# Mutating a minibinder against UPF0102 protein A3D19_03615

The target is the bacterial UPF0102 protein A3D19_03615, or possibly one domain of it.

Target sequence: MNQKDVGRLGETIARRYVEHHGYKIIHTNWHCHWGELDIVGSKQKRLYFFEVKTRQTDVLDSVSHHKLKHLFRTIQFYLKKYHHSFENFQVDFIGVELKHDAPKIIHLENVLEERI

Starting binder sequence: MTPEEFIKEIRELFENAKTLDDVFEFRDRALDFLGEYEKDPEAKQKLLEALEEMLKIAEEKVEEAGDKKSYEYRHFKRMSYFIRFLIRLARR

Co-folded model of the target and the binder:
């Protein structure tokens, strides 16, 4: 299975996970000139940006400073375009690992805020 | 540009920021620094020290504003959020 097929499968698995856990999906694969957003969802009046990682051997990668800049700009454009608050959102990471017989999902919540 | 000149620009962006777009420019310029000096621990330490000073100022401004609905409170709260994030990256 090539990297393109792995990515599509992982995004499909992540989308089902998000729906199963009570999030309402607003957009998938949304883009603008700054970049792309994998899954945009909402739950209890809070907006969630889910970034999906689907590499078979690596669920968590270090995000480069350049990629962070583009991610922030993409989110800001989205929030402005759809008139959402710049203060009531979070970014979650969904890792989909395909190395086992069944997919393994790791959901890391609110990864851009300071944690313990 | 030297790390010192770059940090001076970042401080000026912080000090002169008035709008949400200005806060984004400050954040982005600090991210540019971290990208350029990724392999320079001395430069990153200088930025870290500057960020810690700016964080103290932003937190003091939040306390002075008091009213969580005020523009000043929200502005400096937002600034402190990004500074804390940048400090974490600088320590990485």
């Amino acid at each position: 299975m090539n990297q393109k097929d792995v990515g599509r499968l992982g995004e499909t698995i992540a989308r089902r996970y998000v729906e199963h856990h009570g999030y309402k999906i607003i957009h998938t694969n949304w883009h603008c000139h700054w970049g792309e957003l994998d899954i945009v969802g909402s739950k209890q009046k809070r907006l969630y940006f889910f970034e999906v990682k689907t590499r078979q051997t690596d669920v968590l990668d270090s995000v480069s400073h350049h990629k962070l800049k583009h991610l922030f700009r993409t989110i800001q454009f989205y929030l402005k375009k759809y008139h959402h608050s710049f203060e009531n959102f979070q970014v979650d990471f969904i890792g989909v690992e395909l190395k086992h017989d069944a997919p393994k999902i790791i959901h890391l919540e609110n990864v851009l805020e300071e944690r313990i | 540009m030297t790390p010192e000149e770059f940090i001076k620009e970042i401080r000026e962006l912080f000090e002169n920021a008035k709008t949400l777009d200005d806060v984004f420019e400050f954040r982005d310029r600090a991210l540019d620094f971290l990208g350029e000096y990724e392999k320079d621990p001395e430069a990153k330490q200088k930025l870290l020290e500057a960020l810690e000073e700016m964080l103290k100022i932003a937190e003091e401004k939040v306390e002075e504003a008091g009213d969580k609905k005020s523009y000043e409170y929200r502005h400096f709260k937002r600034m402190s959020y990004f500074i804390r994030f940048l400090i974490r990256l600088a320590r990485r």

All structures and mutation effects described here come from computational prediction, not from measurement.

## 1. L31V

Problem: The starting design is the first incumbent, the best design so far. Its L31, in helix 2, packs against target K69 and F72. What does L31V do?

Solution: Predicted binding is weaker, and the variant has no reliable pose. Valine is shorter and less suited to helices, so it may fail to fill leucine's place.

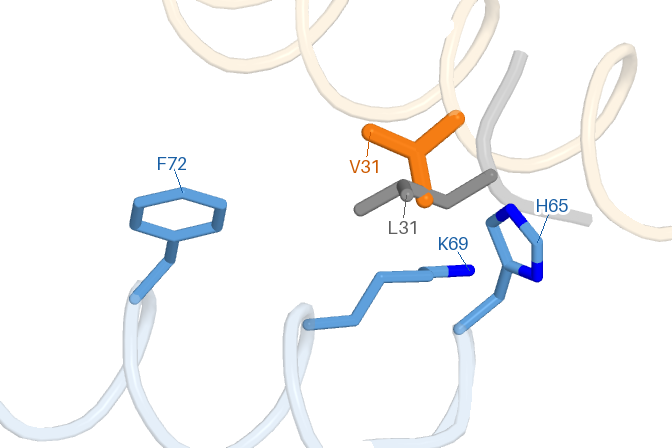
L31V with target H65, K69 and F72, showing the old side chain in gray, the new one in orange and target residues in blue. In every panel, a dashed line is a polar contact in that particular model; only those that persist from model to model count as bonds in the text.

## 2. R74K

Problem: Binder R74, in helix 4, forms a salt bridge with target E87. How does R74K compare?

Solution: Computed binding is essentially unchanged. The lysine keeps the charge but makes no lasting target contact, suggesting that the bridge contributes little.

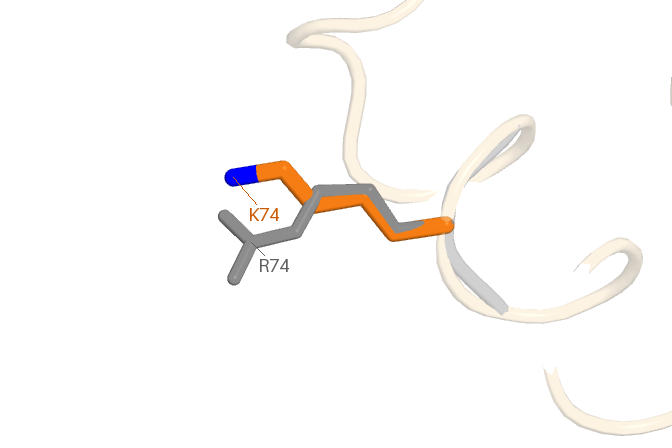
R74K, with the old binder laid onto the new pose and no target residue close enough to draw.

## 3. R88Q

Problem: Binder R88, in helix 4, hydrogen-bonds to the backbone of target V111. What follows from R88Q?

Solution: The modelled interaction gets weaker, and the binder's placement becomes uncertain. Glutamine can also donate hydrogen bonds, but probably lacks the reach or charge needed at this target loop.

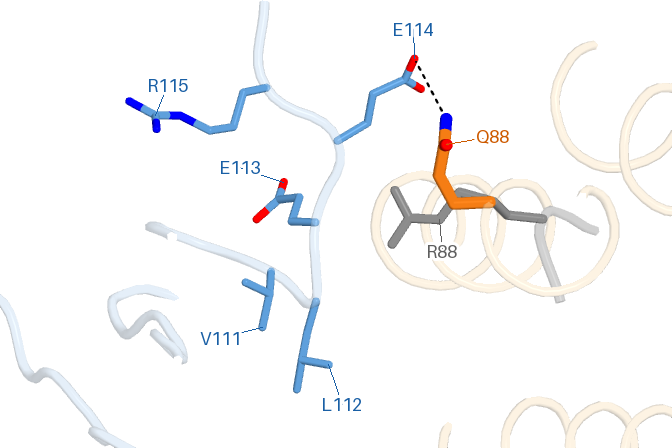
R88Q with target V111, L112, E113, E114 and R115.

## 4. R74L

Problem: R74L removes the charge with which binder R74 pairs with target E87. How does the variant fare?

Solution: Predicted binding stays about level. Leucine only grazes E87, again suggesting a dispensable bridge. Elsewhere, binder R92 trades its hydrogen bond to the target V63 backbone for a salt bridge with target D61.

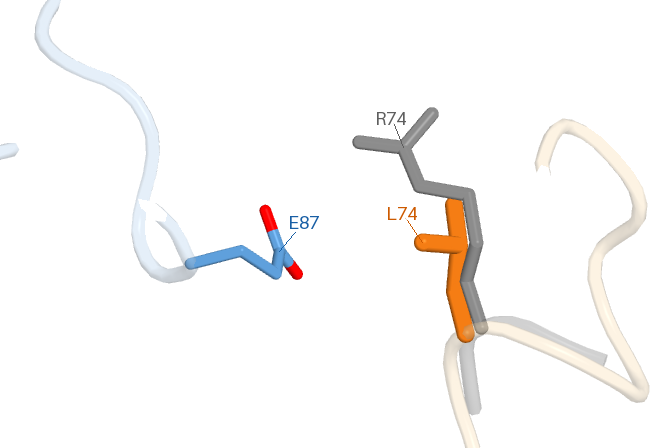
R74L with target E87.

## 5. R74F

Problem: R74F puts an aromatic ring in place of the binder's salt bridge to target E87. What is the effect?

Solution: The modelled interface is about as good as before. Phenylalanine packs against E87, but this position seems largely indifferent to side-chain chemistry. The starting design remains the incumbent.

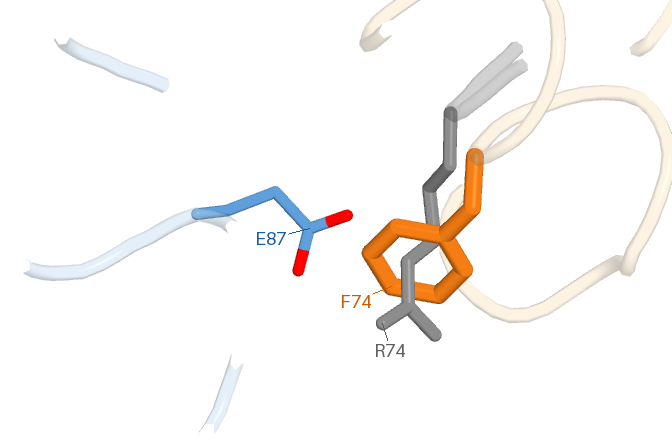
R74F with target E87.

## 6. Y81D

Problem: Binder Y81, in helix 4, hydrogen-bonds to the target L112 backbone and packs against target E113. What happens with Y81D?

Solution: Computed binding hardly moves. Aspartate just brushes target E114. Binder F82 loses its packing on target F72, binder F85 loses target L68, and binder R92 loses its bond to the target V63 backbone. Despite these losses, the tyrosine appears replaceable.

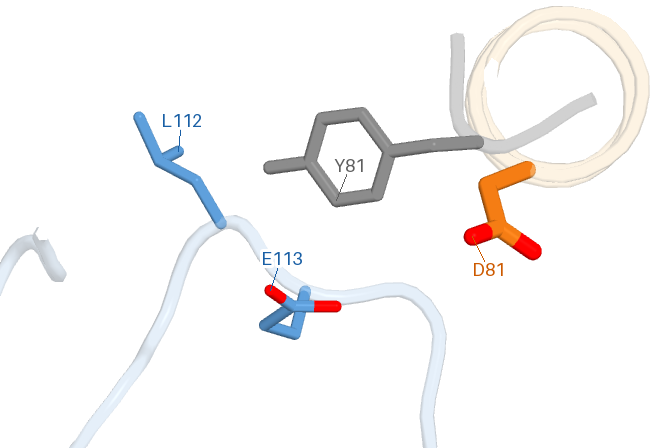
Y81D with target L112 and E113.

## 7. Y81V

Problem: Y81V places a small nonpolar residue where the binder's tyrosine meets target L112 and E113. How does binding respond?

Solution: Predicted binding is much stronger, and this variant becomes the incumbent. Valine packs against E113 without the hydrogen bond. Binder F82 moves from target F72 to L112, while binder R92 gains hydrogen bonds to target H65 and the D61 backbone.

Removing the bulky ring may let helix 4 settle better. Aspartate is small too, but its charge near target E113 and E114 could cancel that benefit.

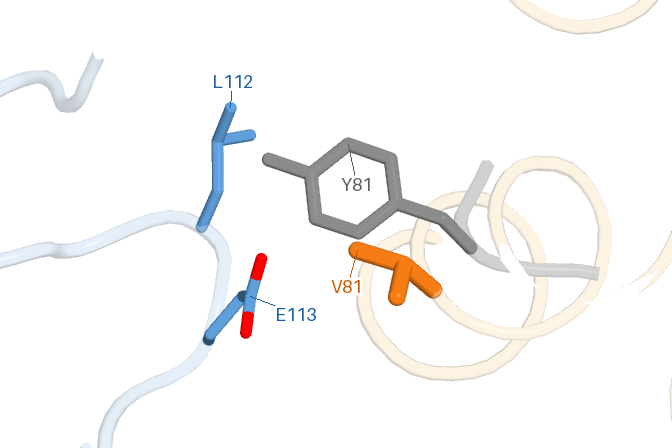
Y81V with target L112 and E113.

## 8. R78W

Problem: Binder R78, in helix 4, forms a salt bridge with target E87. What does R78W change?

Solution: The modelled interface improves, so R78W joins Y81V in the incumbent. Tryptophan packs against target F86, E87 and F89, and covering this partly aromatic patch plausibly outweighs the bridge.

Elsewhere, binder D21 gains a salt bridge with target K80, and binder R74 and F85 pack on target E87 and V111, respectively. Binder L20 loses target F86, and binder L89 loses target H65.

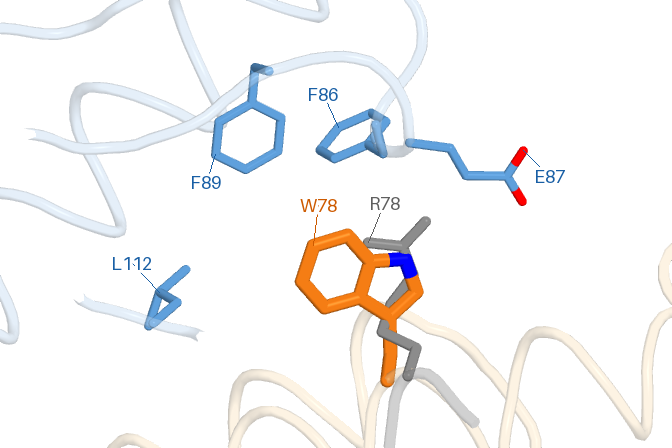
R78W with target F86, E87, F89 and L112.

## 9. G35K

Problem: Binder G35, in helix 2, makes only glancing contact with target H65. What comes of G35K?

Solution: Computed binding goes down sharply, and no trustworthy pose emerges. There may be no room for a long, charged side chain beside H65, though the contacts cannot confirm this.

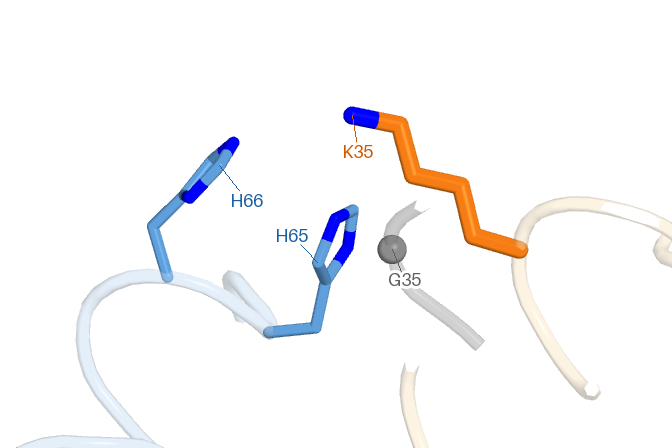
G35K with target H65 and H66.

## 10. L31N

Problem: In the incumbent, binder L31 packs against H65, L68, K69 and F72 on a target helix. How does L31N perform?

Solution: The variant is predicted to bind far more weakly, with no dependable placement. Asparagine likely brings a polar amide into a largely nonpolar site. Together with L31V, this suggests that both leucine's shape and its hydrophobicity matter.

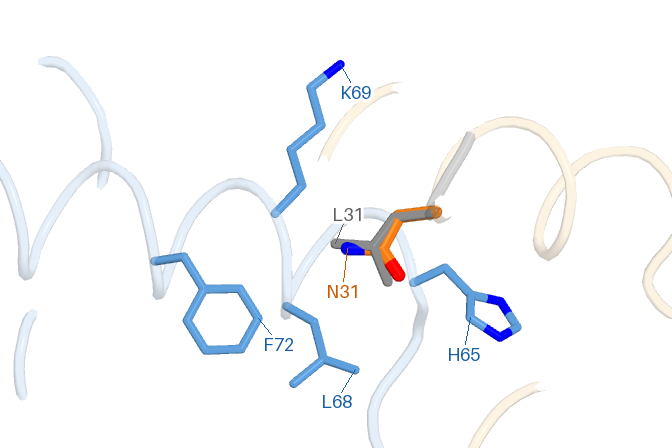
L31N, with the variant laid onto the earlier design's pose, beside target H65, L68, K69 and F72.

## 11. R27L

Problem: Binder R27, in helix 2, packs against target F72, hydrogen-bonds to target Q76 and lies near the like charge of target R73. What does R27L do?

Solution: The modelled interaction gets stronger, and the incumbent becomes R27L/R78W/Y81V. Leucine keeps the F72 packing and probably relieves repulsion from R73.

Binder D21 takes over hydrogen bonding to Q76, and binder F24 gains packing on target F72 and L79. Binder D28 stops packing on target K69, and binder L31 on target H65 and F72.

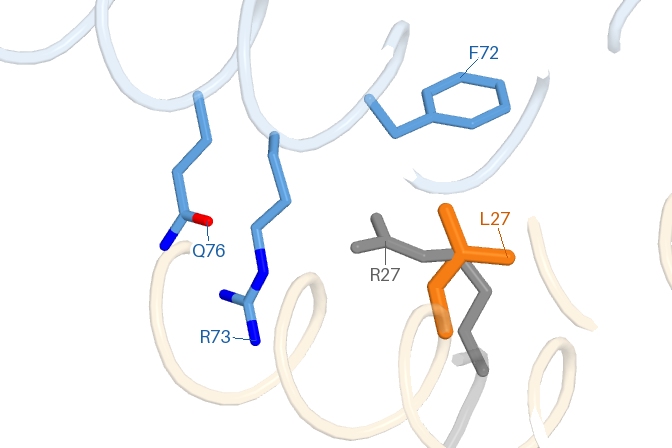
R27L with target F72, R73 and Q76.

## 12. R92L

Problem: Binder R92, in the terminal loop, hydrogen-bonds to the backbone of target L60, D61 and V63 and packs against D61. What is the result of R92L?

Solution: The modelled interface deteriorates severely. Leucine packs against target H65, and the pose shifts. Binder L20, F24 and L27 pick up target H83, K80 and Q76, respectively, while contacts of binder D21 with Q76, F24 with F72 and E25 with R73 disappear. Leucine's side chain cannot hydrogen-bond, so the binder probably loses an anchor that holds it in register.

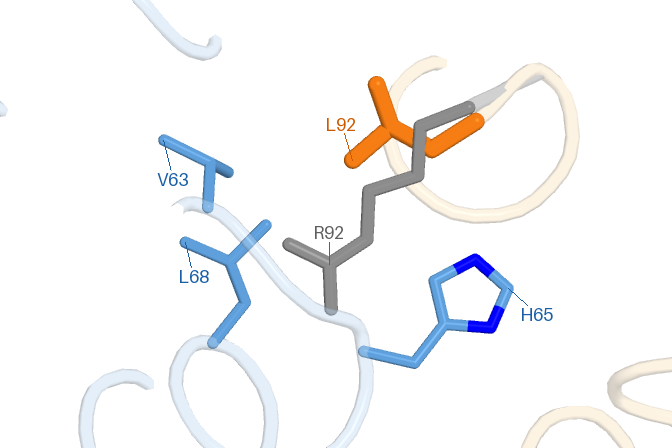
R92L, with the old binder laid onto the new pose, beside target V63, H65 and L68.

## 13. M79L

Problem: Binder M79, in helix 4, has no consistent contact with the target. Does M79L make a difference?

Solution: Predicted binding is much the same. Leucine also stays clear of the target, and one nonpolar, helix-friendly residue presumably stands in for the other.

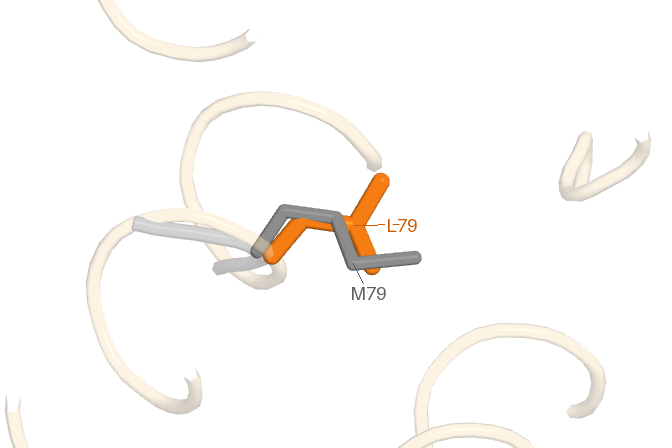
M79L, with no target residue close enough to draw.

## 14. R74K

Problem: In the present incumbent, binder R74 no longer touches the target steadily. How does R74K fare in this setting?

Solution: Computed binding holds level. This time lysine packs against target E87 and forms a salt bridge with it. Gaining that bridge seems to matter as little as losing it, perhaps because water competes for both charges.

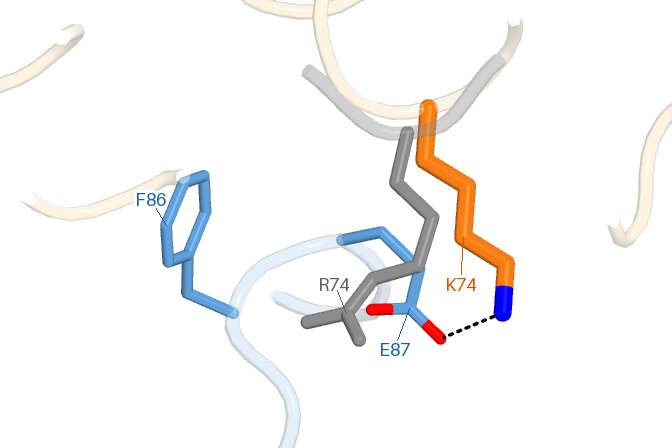
R74K with target F86 and E87.

## 15. E12K

Problem: Binder E12, in helix 1, makes no persistent target contact. What does the charge reversal E12K bring?

Solution: The modelled interaction barely changes. Lysine finds no steady partner on the target either, so the position is likely too remote for its charge to count.

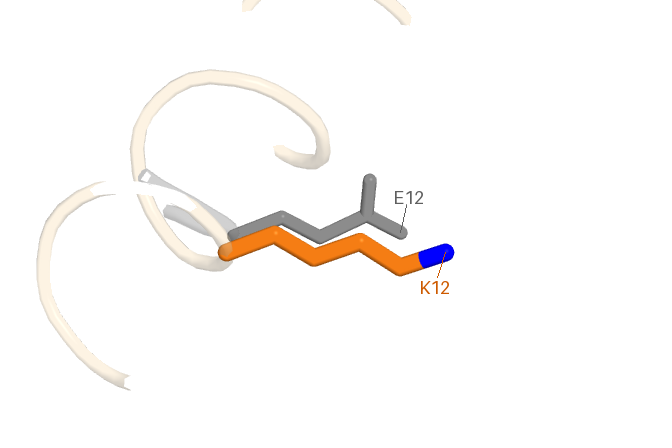
E12K, with no target residue near enough to show.

## 16. E25A

Problem: Binder E25, in helix 2, forms a salt bridge with target R73. How does E25A compare?

Solution: The variant is predicted to bind about as tightly as the incumbent. Alanine makes no stable target contact, and binder D28 stops packing against R73. The E25 bridge may be redundant, since D28 also offers R73 a negative charge.

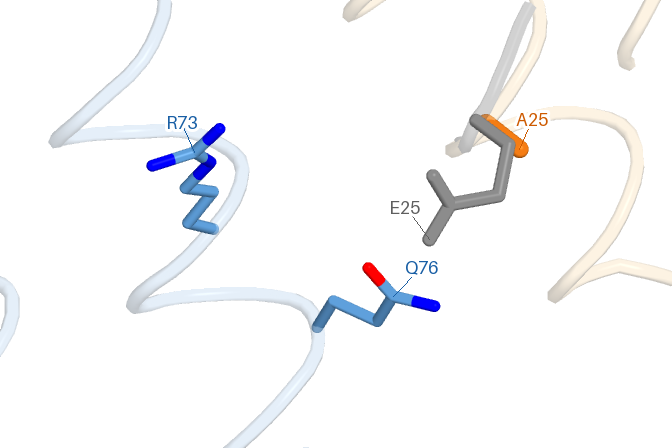
E25A with target R73 and Q76.

## 17. K77R

Problem: Binder K77, in helix 4, only skims target E113. What follows from K77R?

Solution: There is no clear change in computed binding. Arginine keeps the charge and the same faint contact, apparently adding nothing at this edge of the interface.

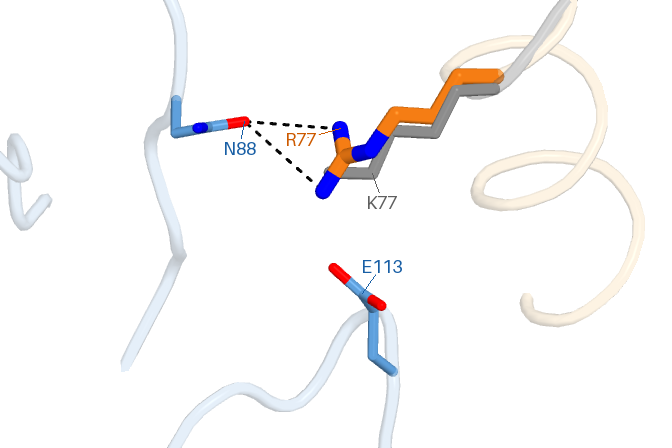
K77R with target N88 and E113.

## 18. W78L

Problem: In the incumbent, binder W78 packs against F89 on a target strand. What happens with W78L?

Solution: The modelled interface holds steady, so tryptophan stays. Leucine also packs against F89, and binder F82 now joins it there. The gain over arginine therefore probably reflects nonpolar packing rather than a need for a large ring.

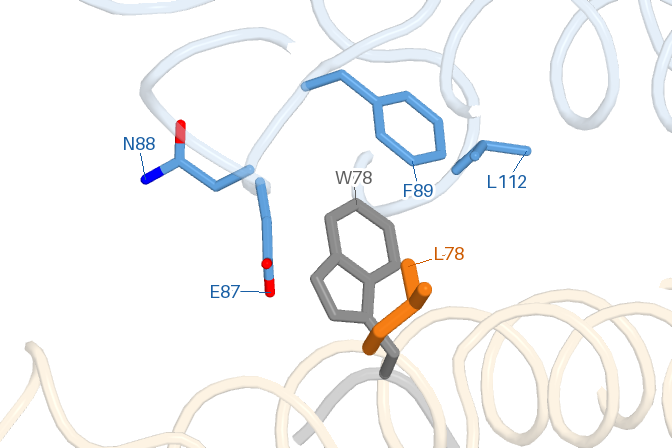
W78L with target E87, N88, F89 and L112.

## 19. R88Q

Problem: Binder R88 now hydrogen-bonds to the backbone of target V111 and L112 and packs against target E114. What does R88Q do here?

Solution: Predicted binding is far weaker. Glutamine only brushes L112 and E114, and the backbone bonds are gone. As in the starting design, arginine's length and charged hydrogen-bonding tip seem necessary to hold this loop.

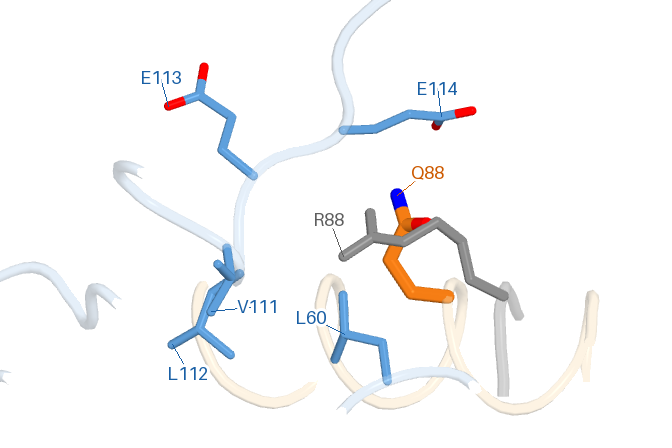
R88Q with target L60, V111, L112, E113 and E114.

## What this target wants from a binder

The best design overall is R27L/R78W/Y81V. It has a confidently modelled interface and is predicted to bind much more tightly than the starting design.

Final binder sequence: MTPEEFIKEIRELFENAKTLDDVFEFLDRALDFLGEYEKDPEAKQKLLEALEEMLKIAEEKVEEAGDKKSYEYRHFKWMSVFIRFLIRLARR

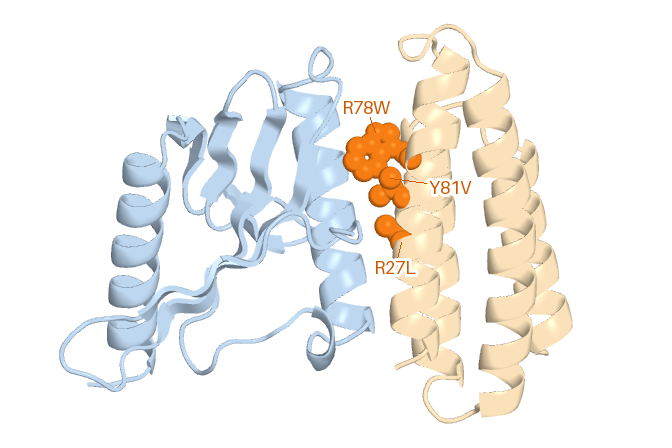
The final complex, with the target in pale blue, the binder in pale orange and side chains that differ from the start as orange spheres.

The predictions favor a nonpolar center formed by binder helices 2 and 4. Leucine suits binder position 31, against target L68 and K69, and position 27, against target F72 and near R73. Binder position 78 takes tryptophan or leucine against target F89, while position 81 does best with compact valine against target L112 and E113. Binder F24, F82, F85 and L89 extend this packing, though no variant tests them.

The predictions also favor arginines at binder positions 88 and 92, bonding to the target backbone at V111 and L112 and at L60, D61 and V63, respectively. Binder D21, D28 and D32 complement target K80, R73 and K69, but are likewise untested. The salt bridges from binder positions 25 and 74 appear optional, and positions 12, 77 and 79 tolerate the mutations tried.

The predictions argue against shortening L31 or making it polar, placing lysine at position 35, keeping a positive charge at position 27, or giving up either anchoring arginine on the binder.